Side-chain edits in a nanobody against a Lactiplantibacillus SRPBCC protein

The target is an SRPBCC family protein from Lactiplantibacillus, or possibly one domain of it. The site under study combines several loops with a largely hydrophobic helical surface.

Target sequence: MTTALFTNQVLTQATPATVRALLADPLNLPAWATAITTVKPTATGYVLQRSGSVFDQPEQLQVTVGADQVVYHSEGGQLGYEIVFTMTPLAERTAVQEEVSLTTTPPSWLPLPLVKPVMQRDFQRKLGQLATLAEEQPNDD

Starting nanobody (VHH, 115 residues): QVQLQESGGGLVQAGGSLRLSCAVSGISVSSSFMYWYRQAPGKQRELVAIILFGGLIAYADSAKGRFTISRDNTKNTVYLQMDNLKPEDTAVYYCNAVDRGVDYWGQGTQVTVSS

The predicted pose of the binder on its target:
């Protein structure tokens, strides 16, 4: 059972394919989601480390890539979460939407009304960094 | 084992300031959710402030503008700076940590604000 947290959106001059390619490869994460410092491939996905993270149970990330969506599913960190990124072409731009949810019902120790707006602003900032990074890619189009 | 030890409470006049400390061992304050709660006599325990493991901070309405949560990762310590104290702030203040879903609580420190 999942718990929807928030949705953010950004516009970028990059193509949907460029955004999808960046998201499809989590090795790009440190370049735009700066709290993530290390990403290592595994047989079934990826292992993430964050600045200041504990070193005895690493966060595990699975990535699913579709035509207009990339889905991140994370377990093993402090919270289980899922992010659905949707790339929509809009004339000369791309709209990138992120829908962020917990993979569980809200834990009793997490005061969502207080924390959600703070998390949403931080995720919006990172989404903006993704949009900028995408515009900086060498682009065929 | 995990231990949380609060200090810095005491008696203070209204309008004064106190700084609370929470010394933590057994887990890392930089990778955990860290909270300050308080409980006045006859009332339910209420959240004052939270610092997320990425450094993001949120405050309850009663604390905004007057209280500041911070942490020192090298000392593994969390702080609550309380300014412009009011008699309504009189309570036992608790440090709380959550690390991968497990709660840890300190024993509390008394803050008394006289008029």

Numbering is sequential along each chain and follows no antibody scheme. The nanobody's CDR1 and CDR3 meet target loops around Q78 and W109, while CDR2 reaches the helical residues L114, V115, V118 and D122. All structures and binding outcomes here are computed predictions, not measurements. Each variant is made from, and compared with, the best design so far, called the reference.

1. R100Y changes a CDR3 arginine whose backbone hydrogen-bonds to target Q78. The edit is predicted to boost binding, and the variant becomes the reference. Y100 keeps that bond and adds contacts with target Q57, G77 and Q78, although binder L47 loses target L114. A flat ring probably fits this glycine-containing loop better than a flexible, charged chain.

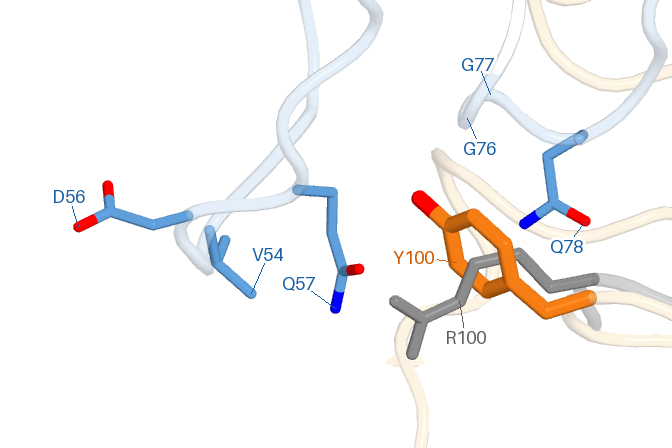
R100Y beside target Q57, G77 and Q78, with the old side chain gray, the new one orange and target residues blue. These views use one predicted model apiece and draw its polar contacts as dashes; the description keeps to bonds found in a majority of the models.

2. V98M lengthens a CDR3 side chain that rests against target W109. Predicted affinity is lower, and V98 stays. Methionine reaches the same tryptophan but finds no new partner, so its extra flexibility may be a cost without a return.

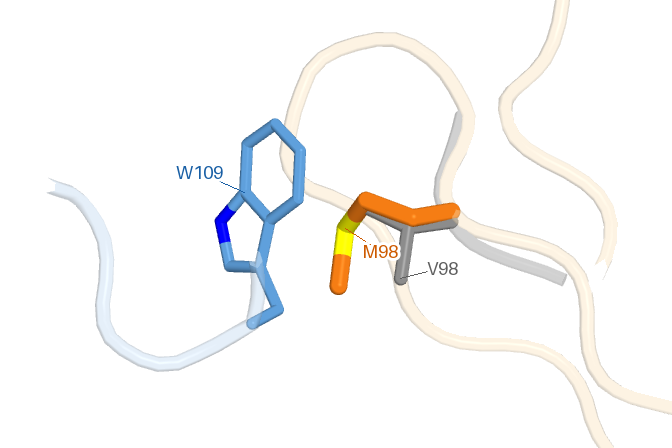
V98M next to target W109.

3. Y59N replaces a CDR2 tyrosine that only grazes target L114. The variant is predicted to bind worse and is set aside. Asparagine makes the same marginal contact, so the interface does not explain the decline.

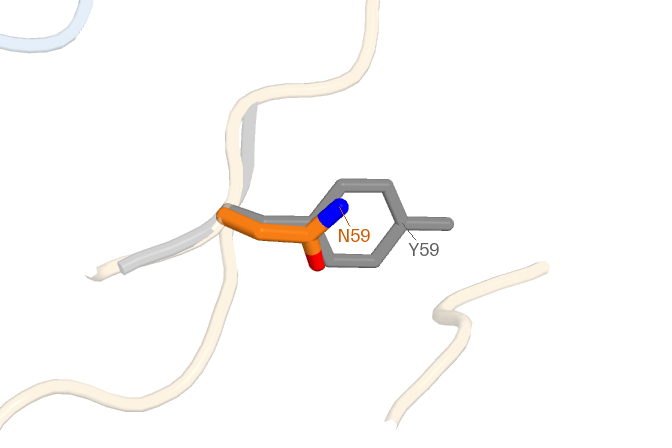
Y59N, with no target residue near enough to be drawn.

4. Y100N puts a small amide in place of the ring lying against target Q57, G77 and Q78. Computed binding goes down sharply, and tyrosine is retained. The backbone bond to Q78 survives, but the ring's contacts vanish. Elsewhere, binder L52 loses target M119 and binder L47 regains target L114. The tyrosine's value appears to lie in the surface it covers.

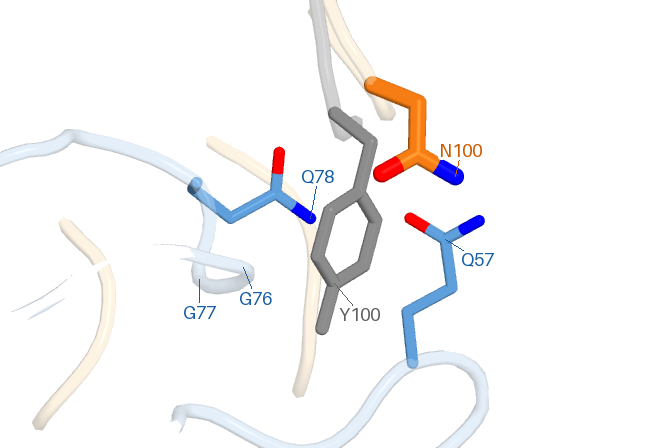
Y100N with target Q57, G76, G77 and Q78.

5. D99A removes a CDR3 carboxylate that hydrogen-bonds to target Q78. This is predicted to diminish binding, so D99 remains. Alanine hardly reaches Q78 and has no side-chain acceptor for the glutamine's amide, which likely accounts for the loss.

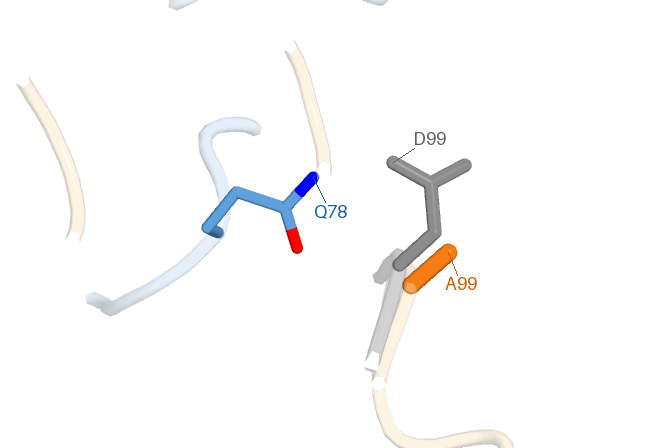
D99A beside target Q78.

6. F33L, L52D, F53P and Y100N are made together. In the reference, F33 contacts target Q78, L79, W109 and L110; L52 meets target V115 and M119; F53 meets target R50, Q78 and L79; and Y100 covers target Q57, G77 and Q78. Predicted affinity is far lower, and the set is discarded. The nanobody has no reliable modelled placement, so new contacts cannot be read. Y100N is already costly alone, and a charge facing hydrophobic residues may add to that, but the contributions cannot be separated.

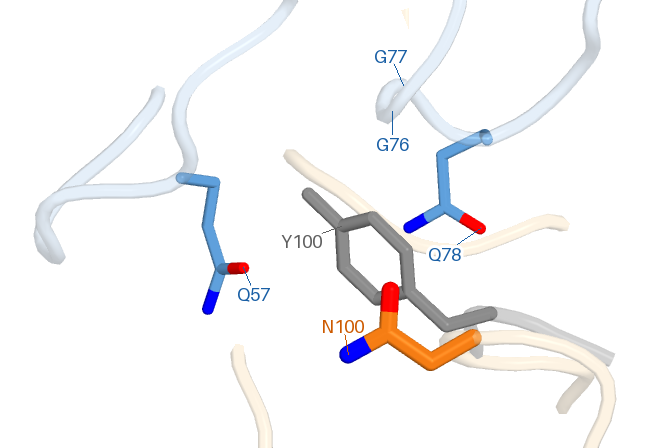
Y100N near target Q57, G77 and Q78, with the variant superimposed on the reference pose.

7. Y100S substitutes a short, hydroxyl-bearing side chain for the tyrosine at target Q57, G77 and Q78. The variant is predicted to bind much worse and is dropped. Only the backbone bond to Q78 remains at this position, and binder L47 and L52 change contacts as they do with asparagine. A hydroxyl without the ring seems unable to span this surface.

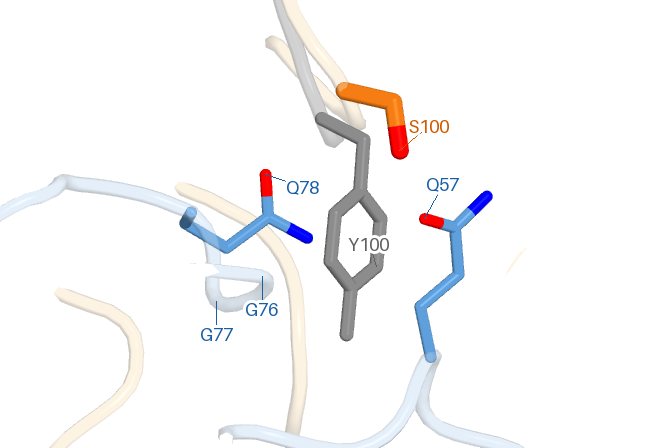
Y100S with target Q57, G76, G77 and Q78.

8. I57L swaps isomers at a CDR2 position in faint contact with target V118. Computed binding is essentially unchanged, and the reference keeps I57. Leucine is equally peripheral. Binder F33, I50 and L52 lose target L110, V115 and M119 respectively, which suggests that some contacts can lapse at little cost.

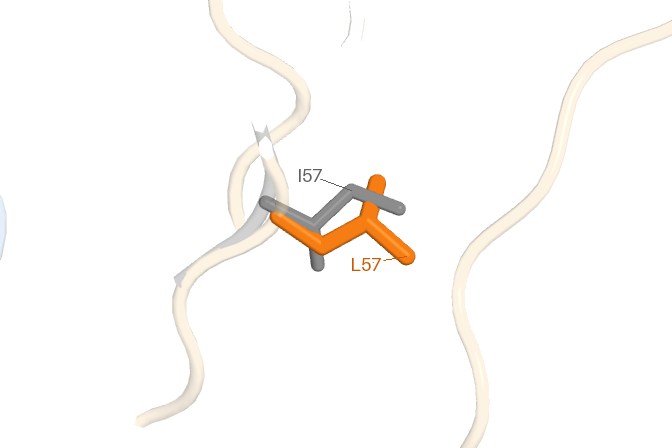
I57L, with no target residue within drawing range.

9. F33M alters the CDR1 ring that touches target Q78, L79, W109 and L110. Predicted affinity is lower, so phenylalanine stays. Methionine holds W109 and L110 but loses Q78 and L79, while binder F53 loses target R50 and binder L47 gains target L114. The broad ring probably bridges the two target loops in a way that a narrow chain cannot.

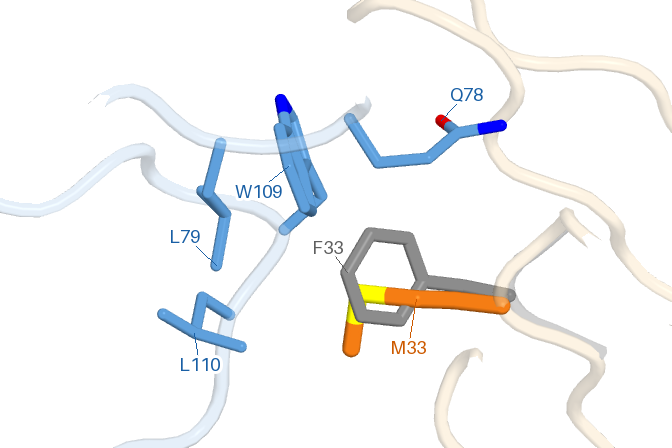
F33M among target Q78, L79, W109 and L110.

10. G101V adds a branched side chain to a CDR3 glycine that just brushes target W109. The edit is predicted to diminish binding severely and is not kept. The modelled complex is too uncertain to show new contacts. Valine may crowd W109 or disfavor a backbone shape that glycine allows.

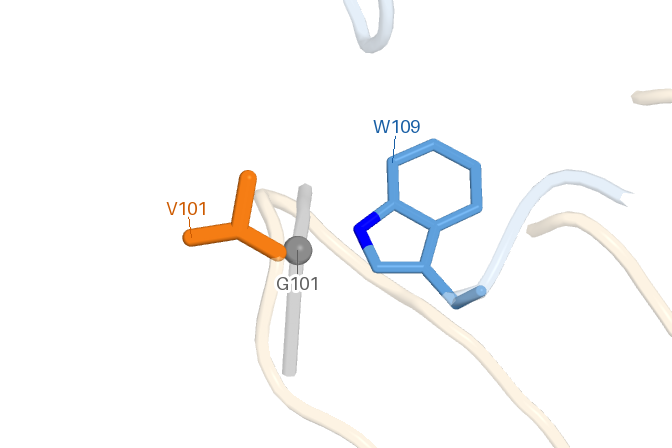
G101V next to target W109.

11. F53Y adds a hydroxyl to the CDR2 ring that contacts target R50, Q78 and L79. The variant is predicted to bind about as well as the reference, which stands. Tyrosine keeps R50 and Q78 but not L79, and binder L56 loses target M119. The hydroxyl gains no hydrogen bond, which may be why it brings no benefit.

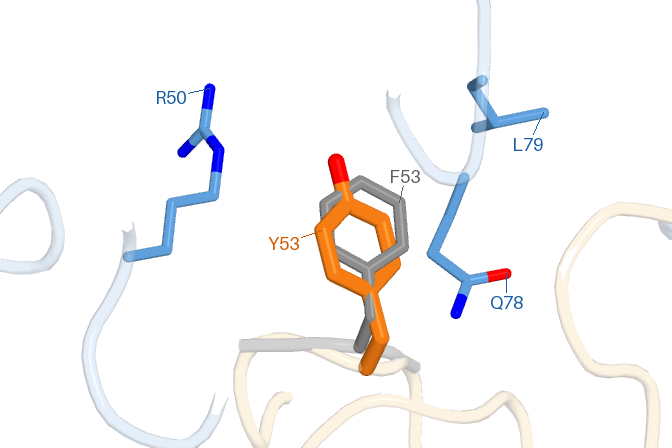
F53Y with target R50, Q78 and L79.

12. S31R enlarges a CDR1 residue whose backbone hydrogen-bonds to target Q78. Predicted affinity holds roughly level, and S31 is retained. Arginine preserves the bond, while binder L47 gains target L114 and binder F53 and L56 lose target L79 and M119 respectively. The tolerance plausibly reflects an interaction made through the main chain.

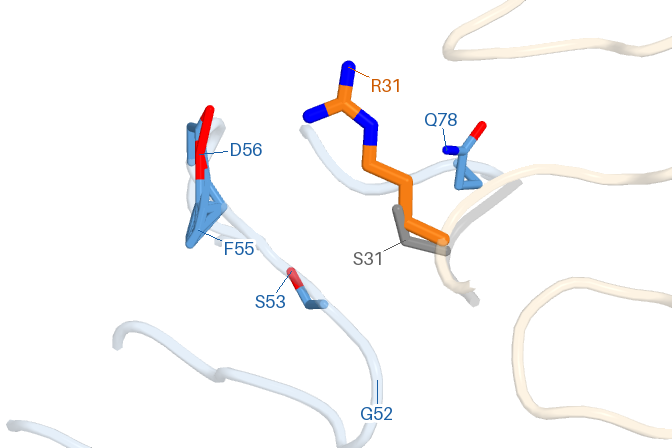
S31R near target G52, S53, F55, D56 and Q78.

13. S30D, L52K, Y59F and Y100R are combined. Beforehand, S30 touches target G52 and hydrogen-bonds to its backbone, L52 meets target V115 and M119, Y59 skims target L114, and Y100 lies on target Q57, G77 and Q78. Computed binding goes down steeply, and none of the edits is carried forward. No dependable binding geometry emerges. Reversing R100Y and placing lysine by the hydrophobic helix are both plausible causes, though neither is isolated here.

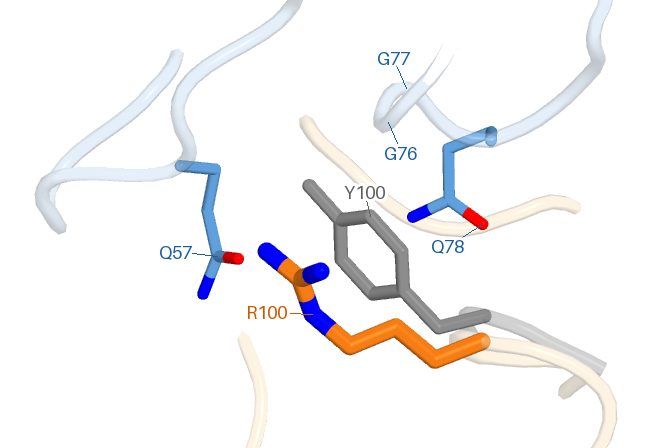
Y100R near target Q57, G77 and Q78, with the variant overlaid on the reference pose.

14. D103E extends a CDR3 aspartate that has no consistent contact with the target. The variant is predicted to bind better and becomes the reference. E103 now lies against target W109, probably because the extra methylene supplies reach at the same charge. Binder L47 gains target L114, while binder F33, L52 and F53 lose target L110, M119 and R50 respectively.

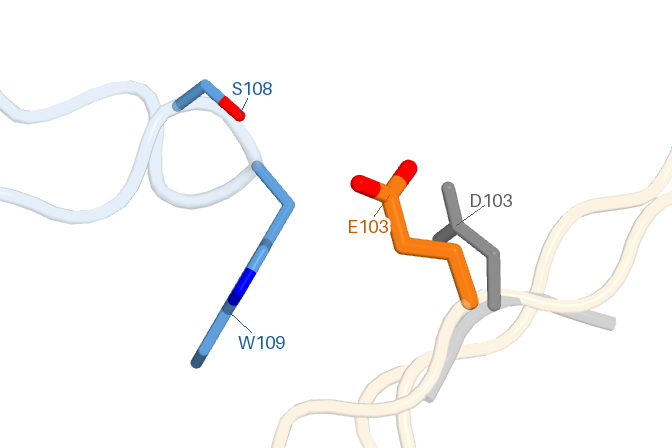
D103E beside target S108 and W109.

15. S28T, S30G, L52M and F53S change CDR1 and CDR2 together. In the reference, S28 grazes target V54, S30 touches and hydrogen-bonds to target G52, L52 contacts target V115, and F53 contacts target Q78. Predicted affinity is higher, and all four edits are kept. M52 spreads across target V115, V118 and M119, and binder S53 still touches target Q78. T28 stays marginal, and G30 gives up the hydrogen bond. Binder F33 and L56 recover target L110 and M119 respectively. Wider coverage of the helix by methionine may explain the gain, but no edit can be credited alone.

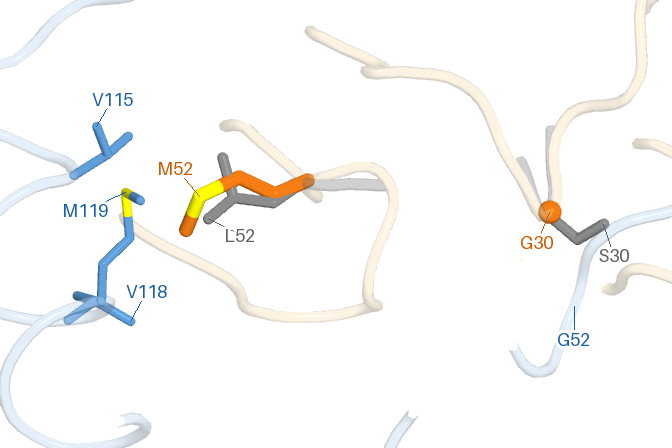
L52M and S30G with target G52, V115, V118 and M119.

The best design overall is variant 15, carrying S28T, S30G, L52M, F53S, R100Y and D103E. It is predicted to bind far better than the starting nanobody, with a confidently modelled interface.

Final sequence: QVQLQESGGGLVQAGGSLRLSCAVSGITVGSSFMYWYRQAPGKQRELVAIIMSGGLIAYADSAKGRFTISRDNTKNTVYLQMDNLKPEDTAVYYCNAVDYGVEYWGQGTQVTVSS

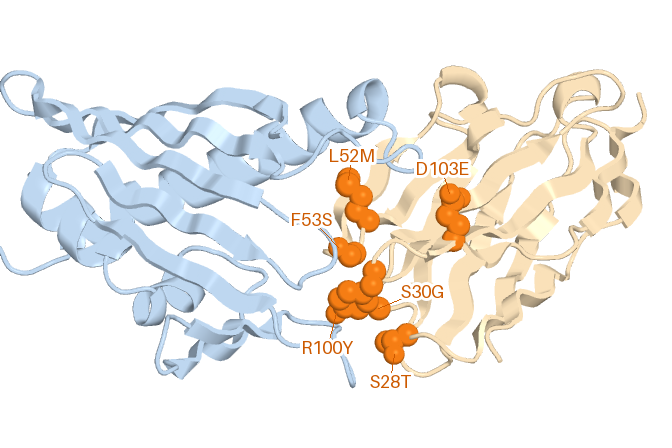
The final complex, with the target pale blue, the binder pale orange and side chains that differ from the start as orange spheres.

The predictions favor a binder that surrounds target Q78, with an aromatic ring at binder position 100, a hydrogen-bonding side chain such as aspartate at 99, and backbone bonds from 31 and 100. At target W109, they favor the binder's F33 ring, compact V98 and longer acidic E103, with glycine left at 101. The target surface from P111 to M119 is met by nonpolar binder residues L47, I50, M52, L56 and A58. Of these, only position 52 is varied, and binder Y35, which bonds to the target W109 backbone, is also untested. Binder positions 31, 53 and 57 appear more tolerant. The predictions argue against small polar residues at 100, methionine at 33 or 98, alanine at 99, valine at 101 and asparagine at 59. Charge at 52 is also suspect, although that evidence comes only from combined edits.